Biochemist: The target is a bacterial HIT family protein: MTKISGDNPSDCLFCQWVAQGKAVAECGTVAAFNDGFPVTPGHLLIVPKRHVADGLALSQQEIRDSEELIRRLVGQIREDDPGVTGFNIGINIGRSAGQTVMHAHIHLIPRRDGDTDDPKGGVRGVIQGKRGY

The starting minibinder is: MKTKEEYKELFRKIFAEELSAEEAYEKLQEYSEDIKSEEFWKGFFEAQAEYLKKKYGKSYGKYSDKELAKYFYKNQPKAETIFELVQYLSL

Computed backbone of the complex, before any changes:
Amino acid sequence: MTKISGDNPSDCLFCQWVAQGKAVAECGTVAAFNDGFPVTPGHLLIVPKRHVADGLALSQQEIRDSEELIRRLVGQIREDDPGVTGFNIGINIGRSAGQTVMHAHIHLIPRRDGDTDDPKGGVRGVIQGKRGY
Amino acid sequence: MKTKEEYKELFRKIFAEELSAEEAYEKLQEYSEDIKSEEFWKGFFEAQAEYLKKKYGKSYGKYSDKELAKYFYKNQPKAETIFELVQYLSL
């Protein structure tokens, strides 16, 4: 069975981590890892086990498995840390949106009251200075 | 093999950009056996904890540097080769 990818899977960090059993959780076609440079404690990445760069090319099953895994992880995070009061979920698709590792990964970022000044706008802040409205 | 403190100082310099990406890449090639040791990763995560706490302050406000370094050591993925680590660090 041949994998199809834009990059060599043997050179892909996430493919290596899947193969090395480094996932902290799995659900079917997807796995979760701690982010290497977490912006908040508990920042996780949900990635397909298949080597695919474009988050818009995730299969329906991968999307369903991602949703299920995220709901499970949110529940576990809230149980383990009652200080978590919110989450941001996002995906960087393409270089202009800041994607640097060409294996699709969904960010799950736990949020806590006071973890930033004036959080209004949330994901609008992906462009510096444009979060507020 | 080096001490935890020597590893920590190396990564403090890398995170602070006191070494260029090329200098950091070349320097890390010397550590192909060190990357397998506990002391290497204890030093790495102590440096990372200090760096991220400084960078993201309020996100990590309730953790001491020591608590955060222990958390990262336990939970964060560790590279098994220098090639993997270089990708992790975006060098």
């Amino acid at each position: 069975m041949t994998k199809i990818s834009g990059d060599n899977p043997s050179d892909c960090l996430f493919c290596q981590w899947v193969a090395q059993g480094k996932a902290v959780a799995e659900c079917g076609t997807v796995a979760a890892f701690n982010d290497g440079f977490p912006v908040t404690p508990g920042h996780l990445l949900i990635v397909p086990k298949r080597h695919v760069a474009d988050g818009l090319a995730l299969s329906q099953q991968e999307i369903r498995d991602s949703e299920e895994l995220i709901r499970r992880l949110v529940g576990q995070i809230r149980e383990d840390d009652p200080g978590v009061t919110g989450f941001n979920i996002g995906i960087n698709i393409g270089r202009s949106a800041g994607q640097t590792v060409m294996h699709a990964h969904i960010h799950l970022i736990p949020r806590r009251d006071g973890d930033t000044d004036d959080p209004k706008g949330g994901v609008r802040g992906v462009i510096q200075g444009k979060r507020g409205y | 093999m080096k001490t935890k403190e020597e590893y920590k100082e190396l990564f403090r310099k890398i995170f602070a950009e006191e070494l260029s990406a090329e200098e950091a890449y070349e320097k890390l090639q010397e550590y192909s056996e060190d990357i397998k040791s506990e002391e290497f990763w204890k030093g790495f995560f102590e440096a990372q904890a200090e760096y991220l706490k400084k960078k993201y302050g309020k996100s990590y406000g309730k953790y001491s540097d020591k608590e955060l370094a222990k958390y990262f050591y336990k939970n964060q993925p560790k590279a098994e080769t220098i090639f993997e680590l270089v990708q992790y660090l975006s060098l």

Structural biologist: All structures and outcomes here come from computed predictions, not measurements.

Biochemist: Binder Pro77 rests against target Trp17. With p.Pro77Leu, is the binder predicted to become less sticky?

Structural biologist: No, about equally sticky, so the starting design remains our baseline. Leucine keeps target Trp17 and adds Lys22 and Phe33, without evident benefit.

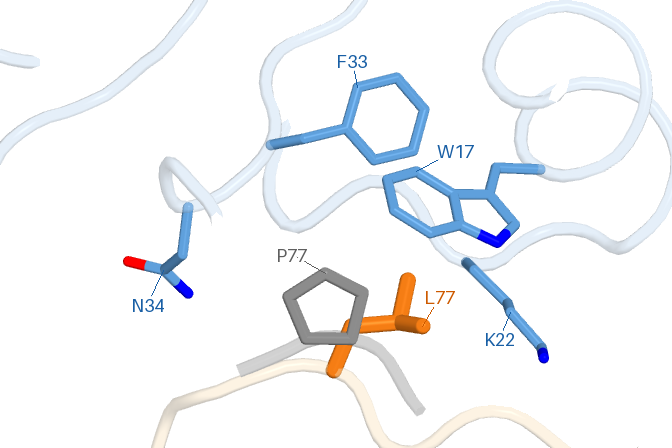
The p.Pro77Leu site, with the old side chain gray, the new one orange, and target Trp17, Lys22, Phe33 and Asn34 blue. In every panel, a dashed line is a polar contact in that particular model; a bond that most other predictions lack is treated as absent in the text.

Biochemist: Binder Leu52, in helix 4, lies against target Phe37 and Pro38. Is predicted binding worse or better with p.Leu52Asn?

Structural biologist: Worse. The binder cannot be placed reliably, so its new contacts are unknown. A polar amide probably suits this hydrophobic patch poorly.

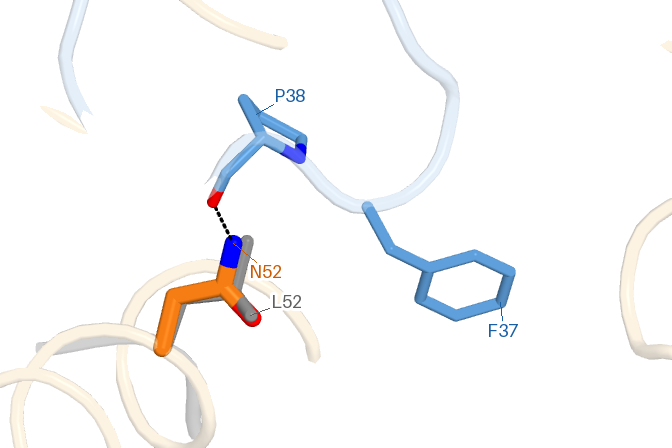
The p.Leu52Asn site with target Phe37 and Pro38.

Biochemist: Binder loop residue Ser59 hydrogen-bonds to the target's Val39 backbone and touches Thr40. Is p.Ser59Ala expected to bind worse?

Structural biologist: No, better, and it becomes the baseline. Alanine keeps target Thr40 without that hydrogen bond, while binder Glu84 trades its contacts for target Gln16. The hydroxyl seems dispensable, though the contacts don't explain the gain.

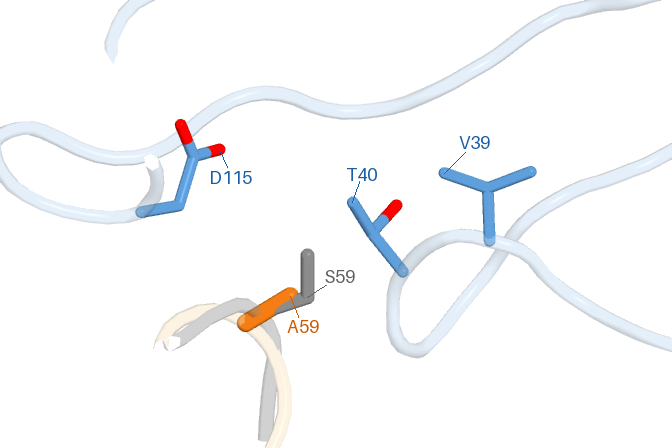
The p.Ser59Ala site with target Val39, Thr40 and Asp115.

Biochemist: In binder helix 6, Phe83 touches target Ile4 and Asp11, and Tyr88 meets target Trp17, Gly36 and Phe37. Does modelled binding rise after p.Phe83Leu/p.Tyr88Met?

Structural biologist: Yes, it rises, and both mutations join the baseline. Leu83 contacts target Ile4, Met88 contacts target Leu13 and Trp17, and binder Glu84 regains its hydrogen bond to Trp17. Aliphatic chains may fit better than rings here, but neither mutation can take individual credit.

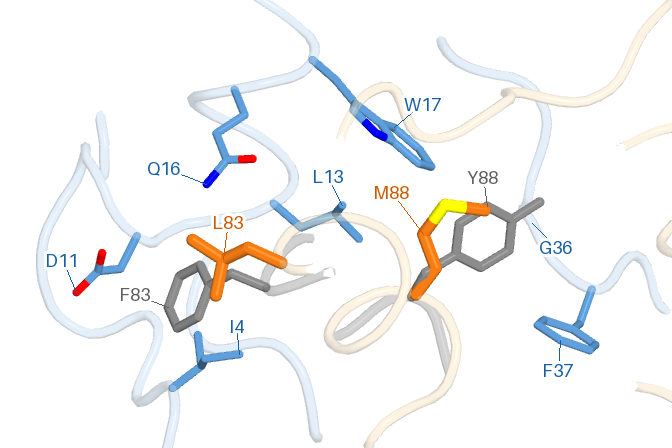
The p.Phe83Leu/p.Tyr88Met sites with target Ile4, Asp11, Leu13, Trp17 and Phe37.

Biochemist: The binder's terminal Leu91 has no consistent target contact. Can p.Leu91Gln be regarded as beneficial for predicted engagement?

Structural biologist: Yes, it is beneficial, and it is carried forward. Glutamine only grazes the target, around Leu13, Phe14 and Thr100, but binder Ala21, Glu22 and Tyr25 in helix 2 now meet target Ile4. The benefit may be indirect.

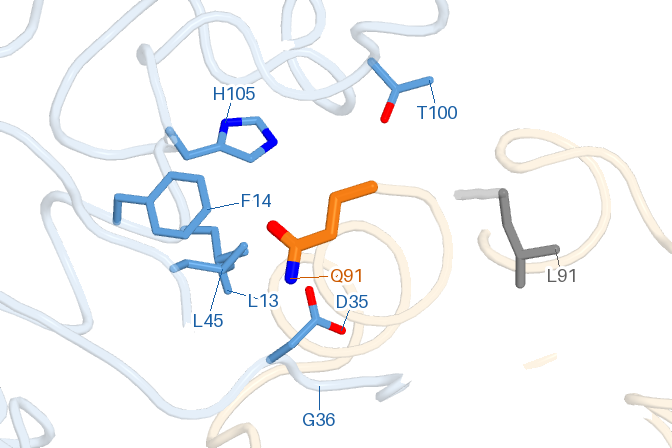
The p.Leu91Gln site, with the old binder overlaid on the new pose, near target Leu13, Phe14, Thr100 and His105.

Biochemist: Binder Phe15, in helix 1, touches target Phe37, and binder Ala59 now shares a backbone hydrogen bond with target Asp115. Does p.Phe15Met/p.Ala59Tyr represent a predicted improvement?

Structural biologist: No, a regression. Methionine keeps target Phe37, while tyrosine touches target Val39, Thr40 and Asp115 without the backbone bond. Its bulk may disturb the loop, although either mutation could be responsible.

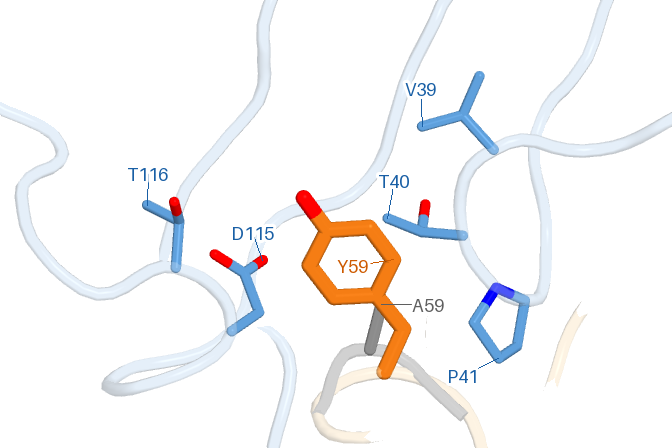
The p.Ala59Tyr site with target Val39, Thr40 and Asp115.

Biochemist: Binder Tyr60 hydrogen-bonds to the target's Pro38 backbone and covers Val39, Thr40 and Pro41. Binder Leu83 touches target Lys3, Ile4 and Asp11. Does p.Tyr60Phe/p.Leu83Ser make the modelled binder less sticky?

Structural biologist: Yes, less sticky. Phenylalanine preserves the packing but lacks the bonding hydroxyl. Serine exchanges its packing for a hydrogen bond to target Asp11, and helix 2 leaves target Ile4. Any of these losses could matter.

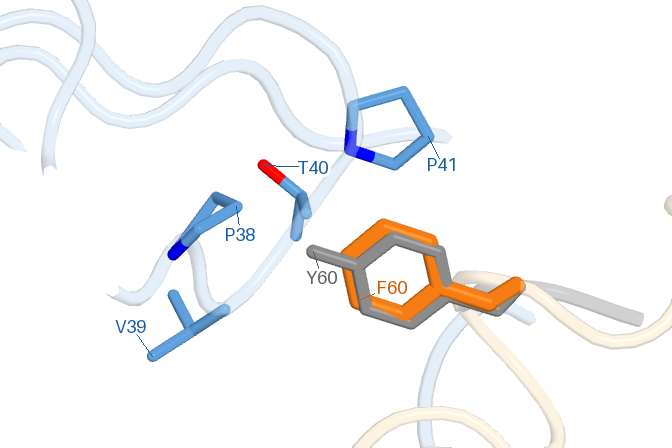
The p.Tyr60Phe site with target Pro38, Val39, Thr40 and Pro41.

Biochemist: Binder Glu84, in helix 6, touches the target's Leu13, hydrogen-bonds to its Trp17 and forms a salt bridge with its Lys22. Is computed binding worse or better with p.Glu84Asp?

Structural biologist: Neither; it is about unchanged, so glutamate stays. The shorter aspartate touches target Leu13 and Gln16, suggesting that those two polar links are not essential.

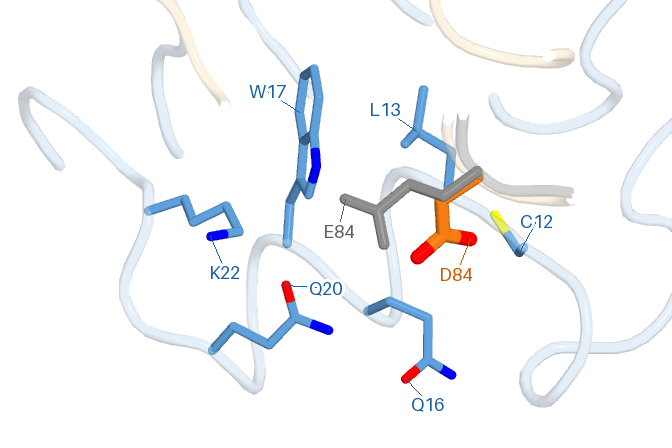
The p.Glu84Asp site with target Leu13, Gln16, Trp17 and Lys22.

Biochemist: Binder Phe44, in helix 4, makes no lasting target contact. Is p.Phe44Tyr predicted to bind worse?

Structural biologist: No, about equally, and the baseline stands. Tyrosine just brushes target Gly36 and Phe37, probably too lightly to matter.

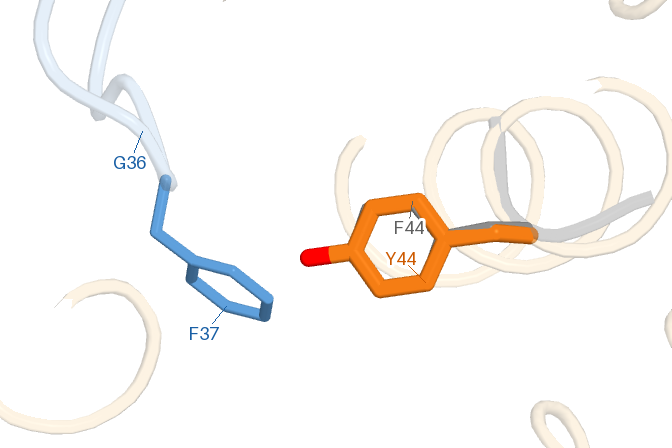
The p.Phe44Tyr site with target Gly36 and Phe37.

Biochemist: Binder loop residue Pro77 now contacts target Trp17 and Asn34. Does predicted binding rise after p.Pro77Gln?

Structural biologist: No, it falls sharply. Glutamine finds no stable contact, and the binder sits differently. Since leucine is tolerated in the starting design, nonpolar character may matter more than proline's ring.

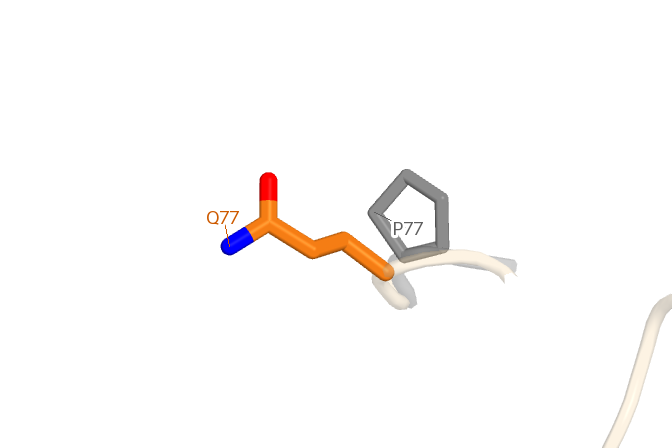
The p.Pro77Gln site, with the old binder overlaid on the new pose and no target residue close enough to draw.

Biochemist: Neighboring binder Gln76 hydrogen-bonds to the target's Asp35 backbone. Is p.Gln76Tyr expected to benefit engagement?

Structural biologist: No, it is detrimental. Tyrosine leans on target Asn34 and Pro38, which apparently fails to compensate for the amide's hydrogen bond.

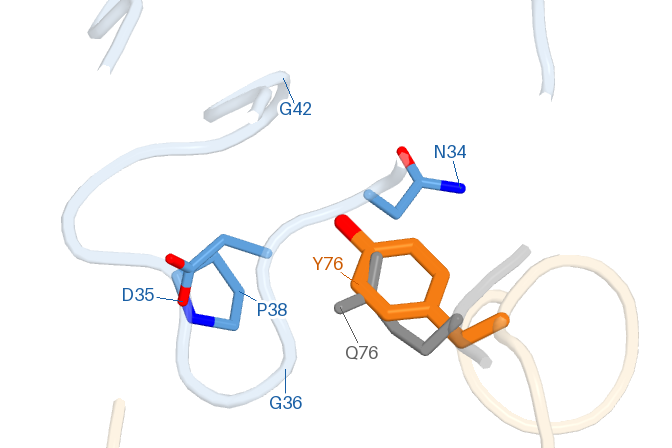
The p.Gln76Tyr site with target Asn34, Asp35 and Pro38.

Biochemist: Binder Ala59 bonds to the target's Asp115 backbone, and binder Lys62 forms a salt bridge with target Asp81, near the target's like-charged Arg112. Does p.Ala59Arg/p.Lys62Asn improve computed binding?

Structural biologist: No, it is a regression. Arginine touches target Val39, Thr40 and Asp115 without the backbone bond, and asparagine has no regular partner. Either missing interaction could explain the decline.

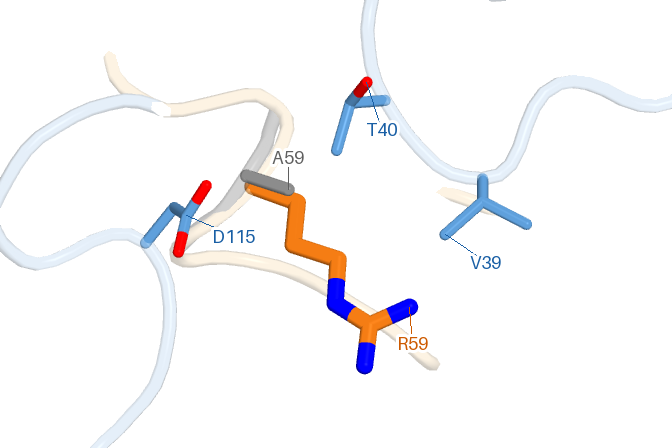
The p.Ala59Arg site with target Val39, Thr40 and Asp115.

Biochemist: Returning to binder Gln76 and its bond to target Asp35, does p.Gln76Val make the binder less sticky in the predictions?

Structural biologist: Yes, less sticky. Valine only skims target Asn34, Asp35 and Gly36. Like tyrosine, it loses the hydrogen bond, suggesting that glutamine's reach and amide suit this exposed backbone.

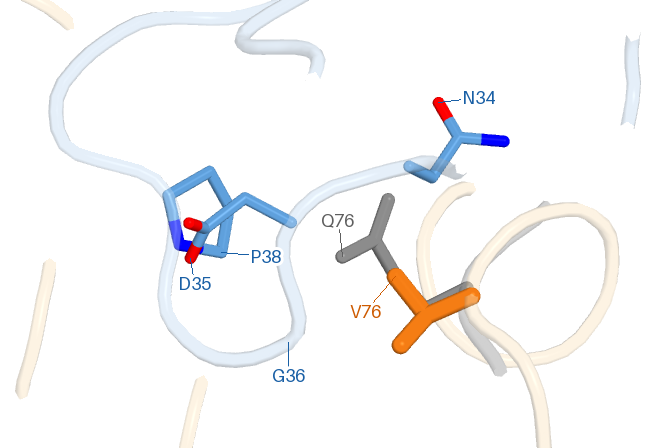
The p.Gln76Val site with target Asn34, Asp35, Gly36 and Pro38.

Biochemist: Binder Lys58 touches target Gly114 and Asp115 and pairs with the charge of target Asp117, beside binder Ala59's backbone bond. Is modelled binding worse or better with p.Lys58Ser/p.Ala59Gln?

Structural biologist: Much worse. Both new residues hydrogen-bond to the target's Asp115 backbone, and glutamine touches its Thr40, but the salt bridge disappears. Lost charge beside this acidic loop, added bulk at 59, or both may be responsible.

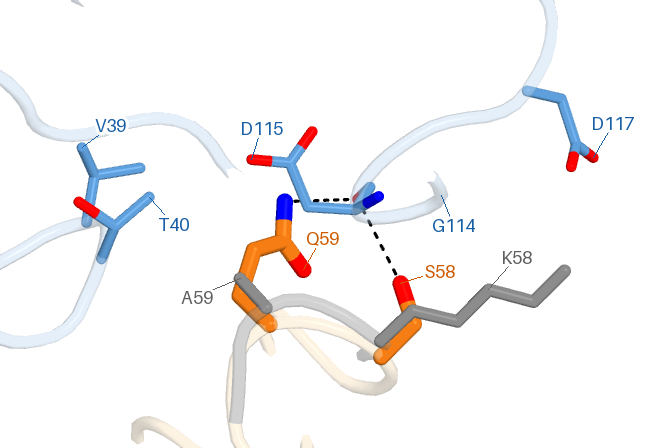
The p.Lys58Ser/p.Ala59Gln sites with target Thr40, Gly114, Asp115 and Asp117.

Biochemist: Binder Gln87, in helix 6, hydrogen-bonds to the target backbone at Lys3, Ile4, Asp11 and Leu13, and also touches target Val101. Can p.Gln87Ala be considered beneficial for predicted engagement?

Structural biologist: No, it is strongly detrimental. Alanine scarcely reaches target Ile4 and Leu13. A methyl group cannot reproduce that network, which probably anchors the helix.

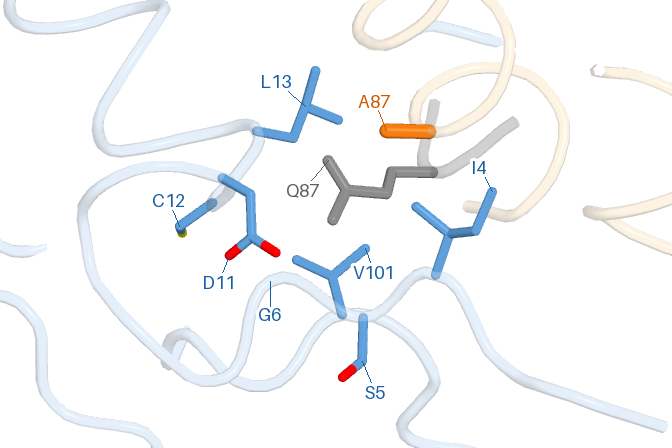
The p.Gln87Ala site with target Ile4, Asp11, Leu13 and Val101.

Biochemist: Binder Glu84 still engages target Leu13, Trp17 and Lys22. Does p.Glu84Gln represent an improvement in expected binding?

Structural biologist: No, a large regression. The binder shifts, with glutamine meeting target Leu13 and Phe37 and bonding to the target's Gly36 backbone, while helix 2 loses target Ile4. Since aspartate is tolerated, negative charge may help position the binder.

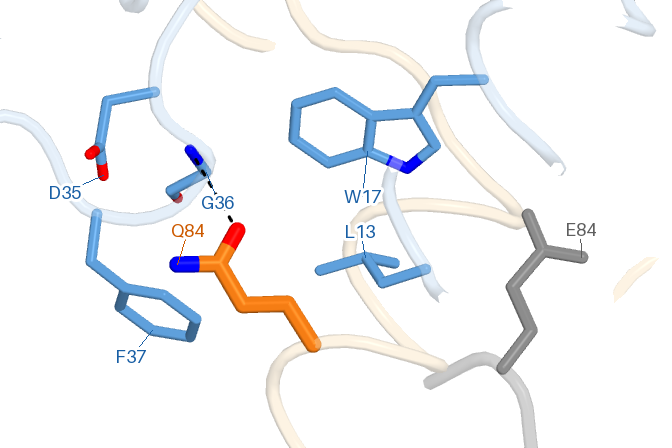
The p.Glu84Gln site, with the old binder overlaid on the new pose, near target Leu13, Trp17, Gly36 and Phe37.

Biochemist: Binder loop residue Lys62 pairs with target Asp81. Does computed binding rise after p.Lys62Tyr?

Structural biologist: No, it falls steeply. Tyrosine makes only glancing contact with target Asp113. The lost salt bridge is a likely cause, consistent with the design carrying asparagine here.

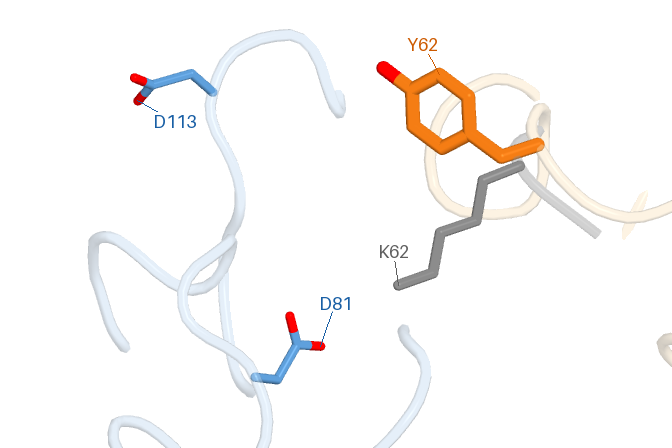
The p.Lys62Tyr site with target Asp81 and Asp113.

Biochemist: Binder Tyr56, in helix 4, rests on target Val39, and binder Glu80 hydrogen-bonds to target Gln20. Does p.Tyr56Lys/p.Glu80Tyr improve predicted binding?

Structural biologist: No, it is a major regression. Lysine hardly reaches target Pro38 and Val39, while the new tyrosine lies against target Gln20 and Lys22 without the hydrogen bond. Lost aromatic packing and lost polar contact are both plausible causes.

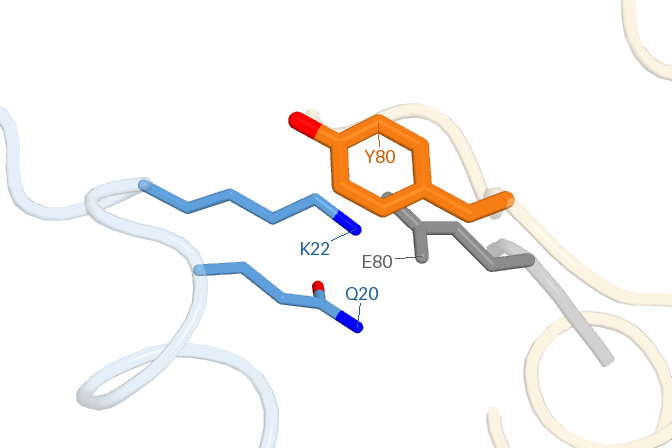
The p.Glu80Tyr site with target Gln20 and Lys22.

Biochemist: With p.Tyr56Trp at that same contact with target Val39, is the binder expected to become less sticky?

Structural biologist: Yes, less sticky. Tryptophan spreads across target Pro38 through Pro41 and bonds to their backbone, but binder Lys58 and Ala59 lose their links to target Asp115 and Asp117. The larger ring may displace the adjoining binder loop.

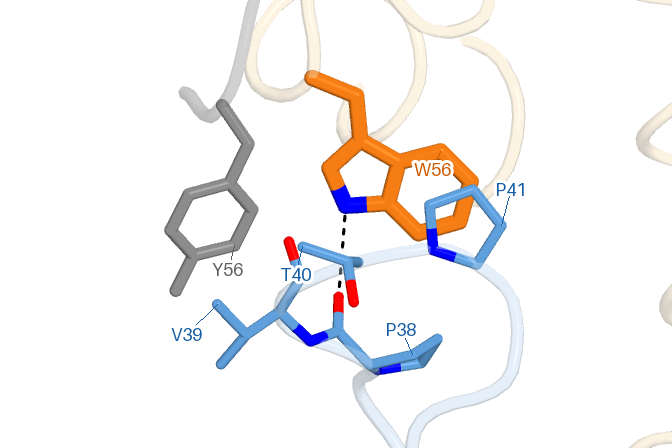
The p.Tyr56Trp site with target Pro38, Val39, Thr40 and Pro41.

Biochemist: Which design comes out best overall?

Structural biologist: The one carrying p.Ser59Ala/p.Phe83Leu/p.Tyr88Met/p.Leu91Gln. It is predicted to bind far better than the start, with a confidently modelled interface. Its sequence is: MKTKEEYKELFRKIFAEELSAEEAYEKLQEYSEDIKSEEFWKGFFEAQAEYLKKKYGKAYGKYSDKELAKYFYKNQPKAETILELVQMLSQ

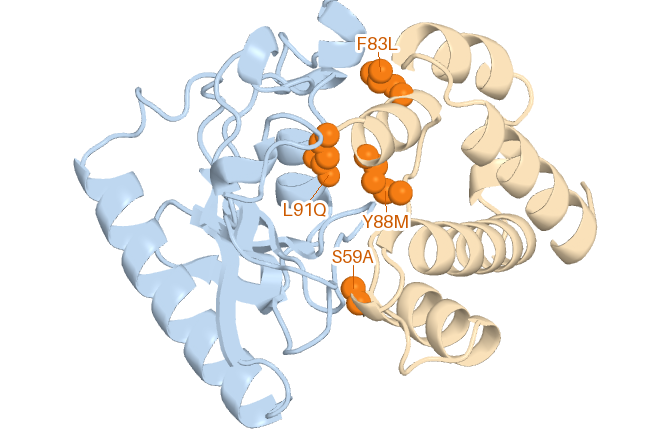
The whole final complex, with the target pale blue, the binder pale orange and side chains that differ from the start as orange spheres.

Biochemist: What does this target want from a binder?

Structural biologist: The predictions favor nonpolar and aromatic packing along target Phe37 through Pro41, supplied by binder Leu52, Tyr56 and Tyr60, plus proline or leucine at binder position 77 against target Trp17. They favor glutamines at binder positions 76 and 87 to bond with the target backbone, an acidic residue at 84, and lysine at 62, and possibly 58, facing target aspartates. Alanine at 59, glutamine at 91 and the Leu83 and Met88 pair also help the modelled binder.

They disfavor amides at binder positions 52 and 77, removing the charge at 62 or 84, and tryptophan at 56. Bulk at 59 is suspect too, though it appears only alongside other mutations. Extra contacts that cost existing polar links tend to weaken predicted binding.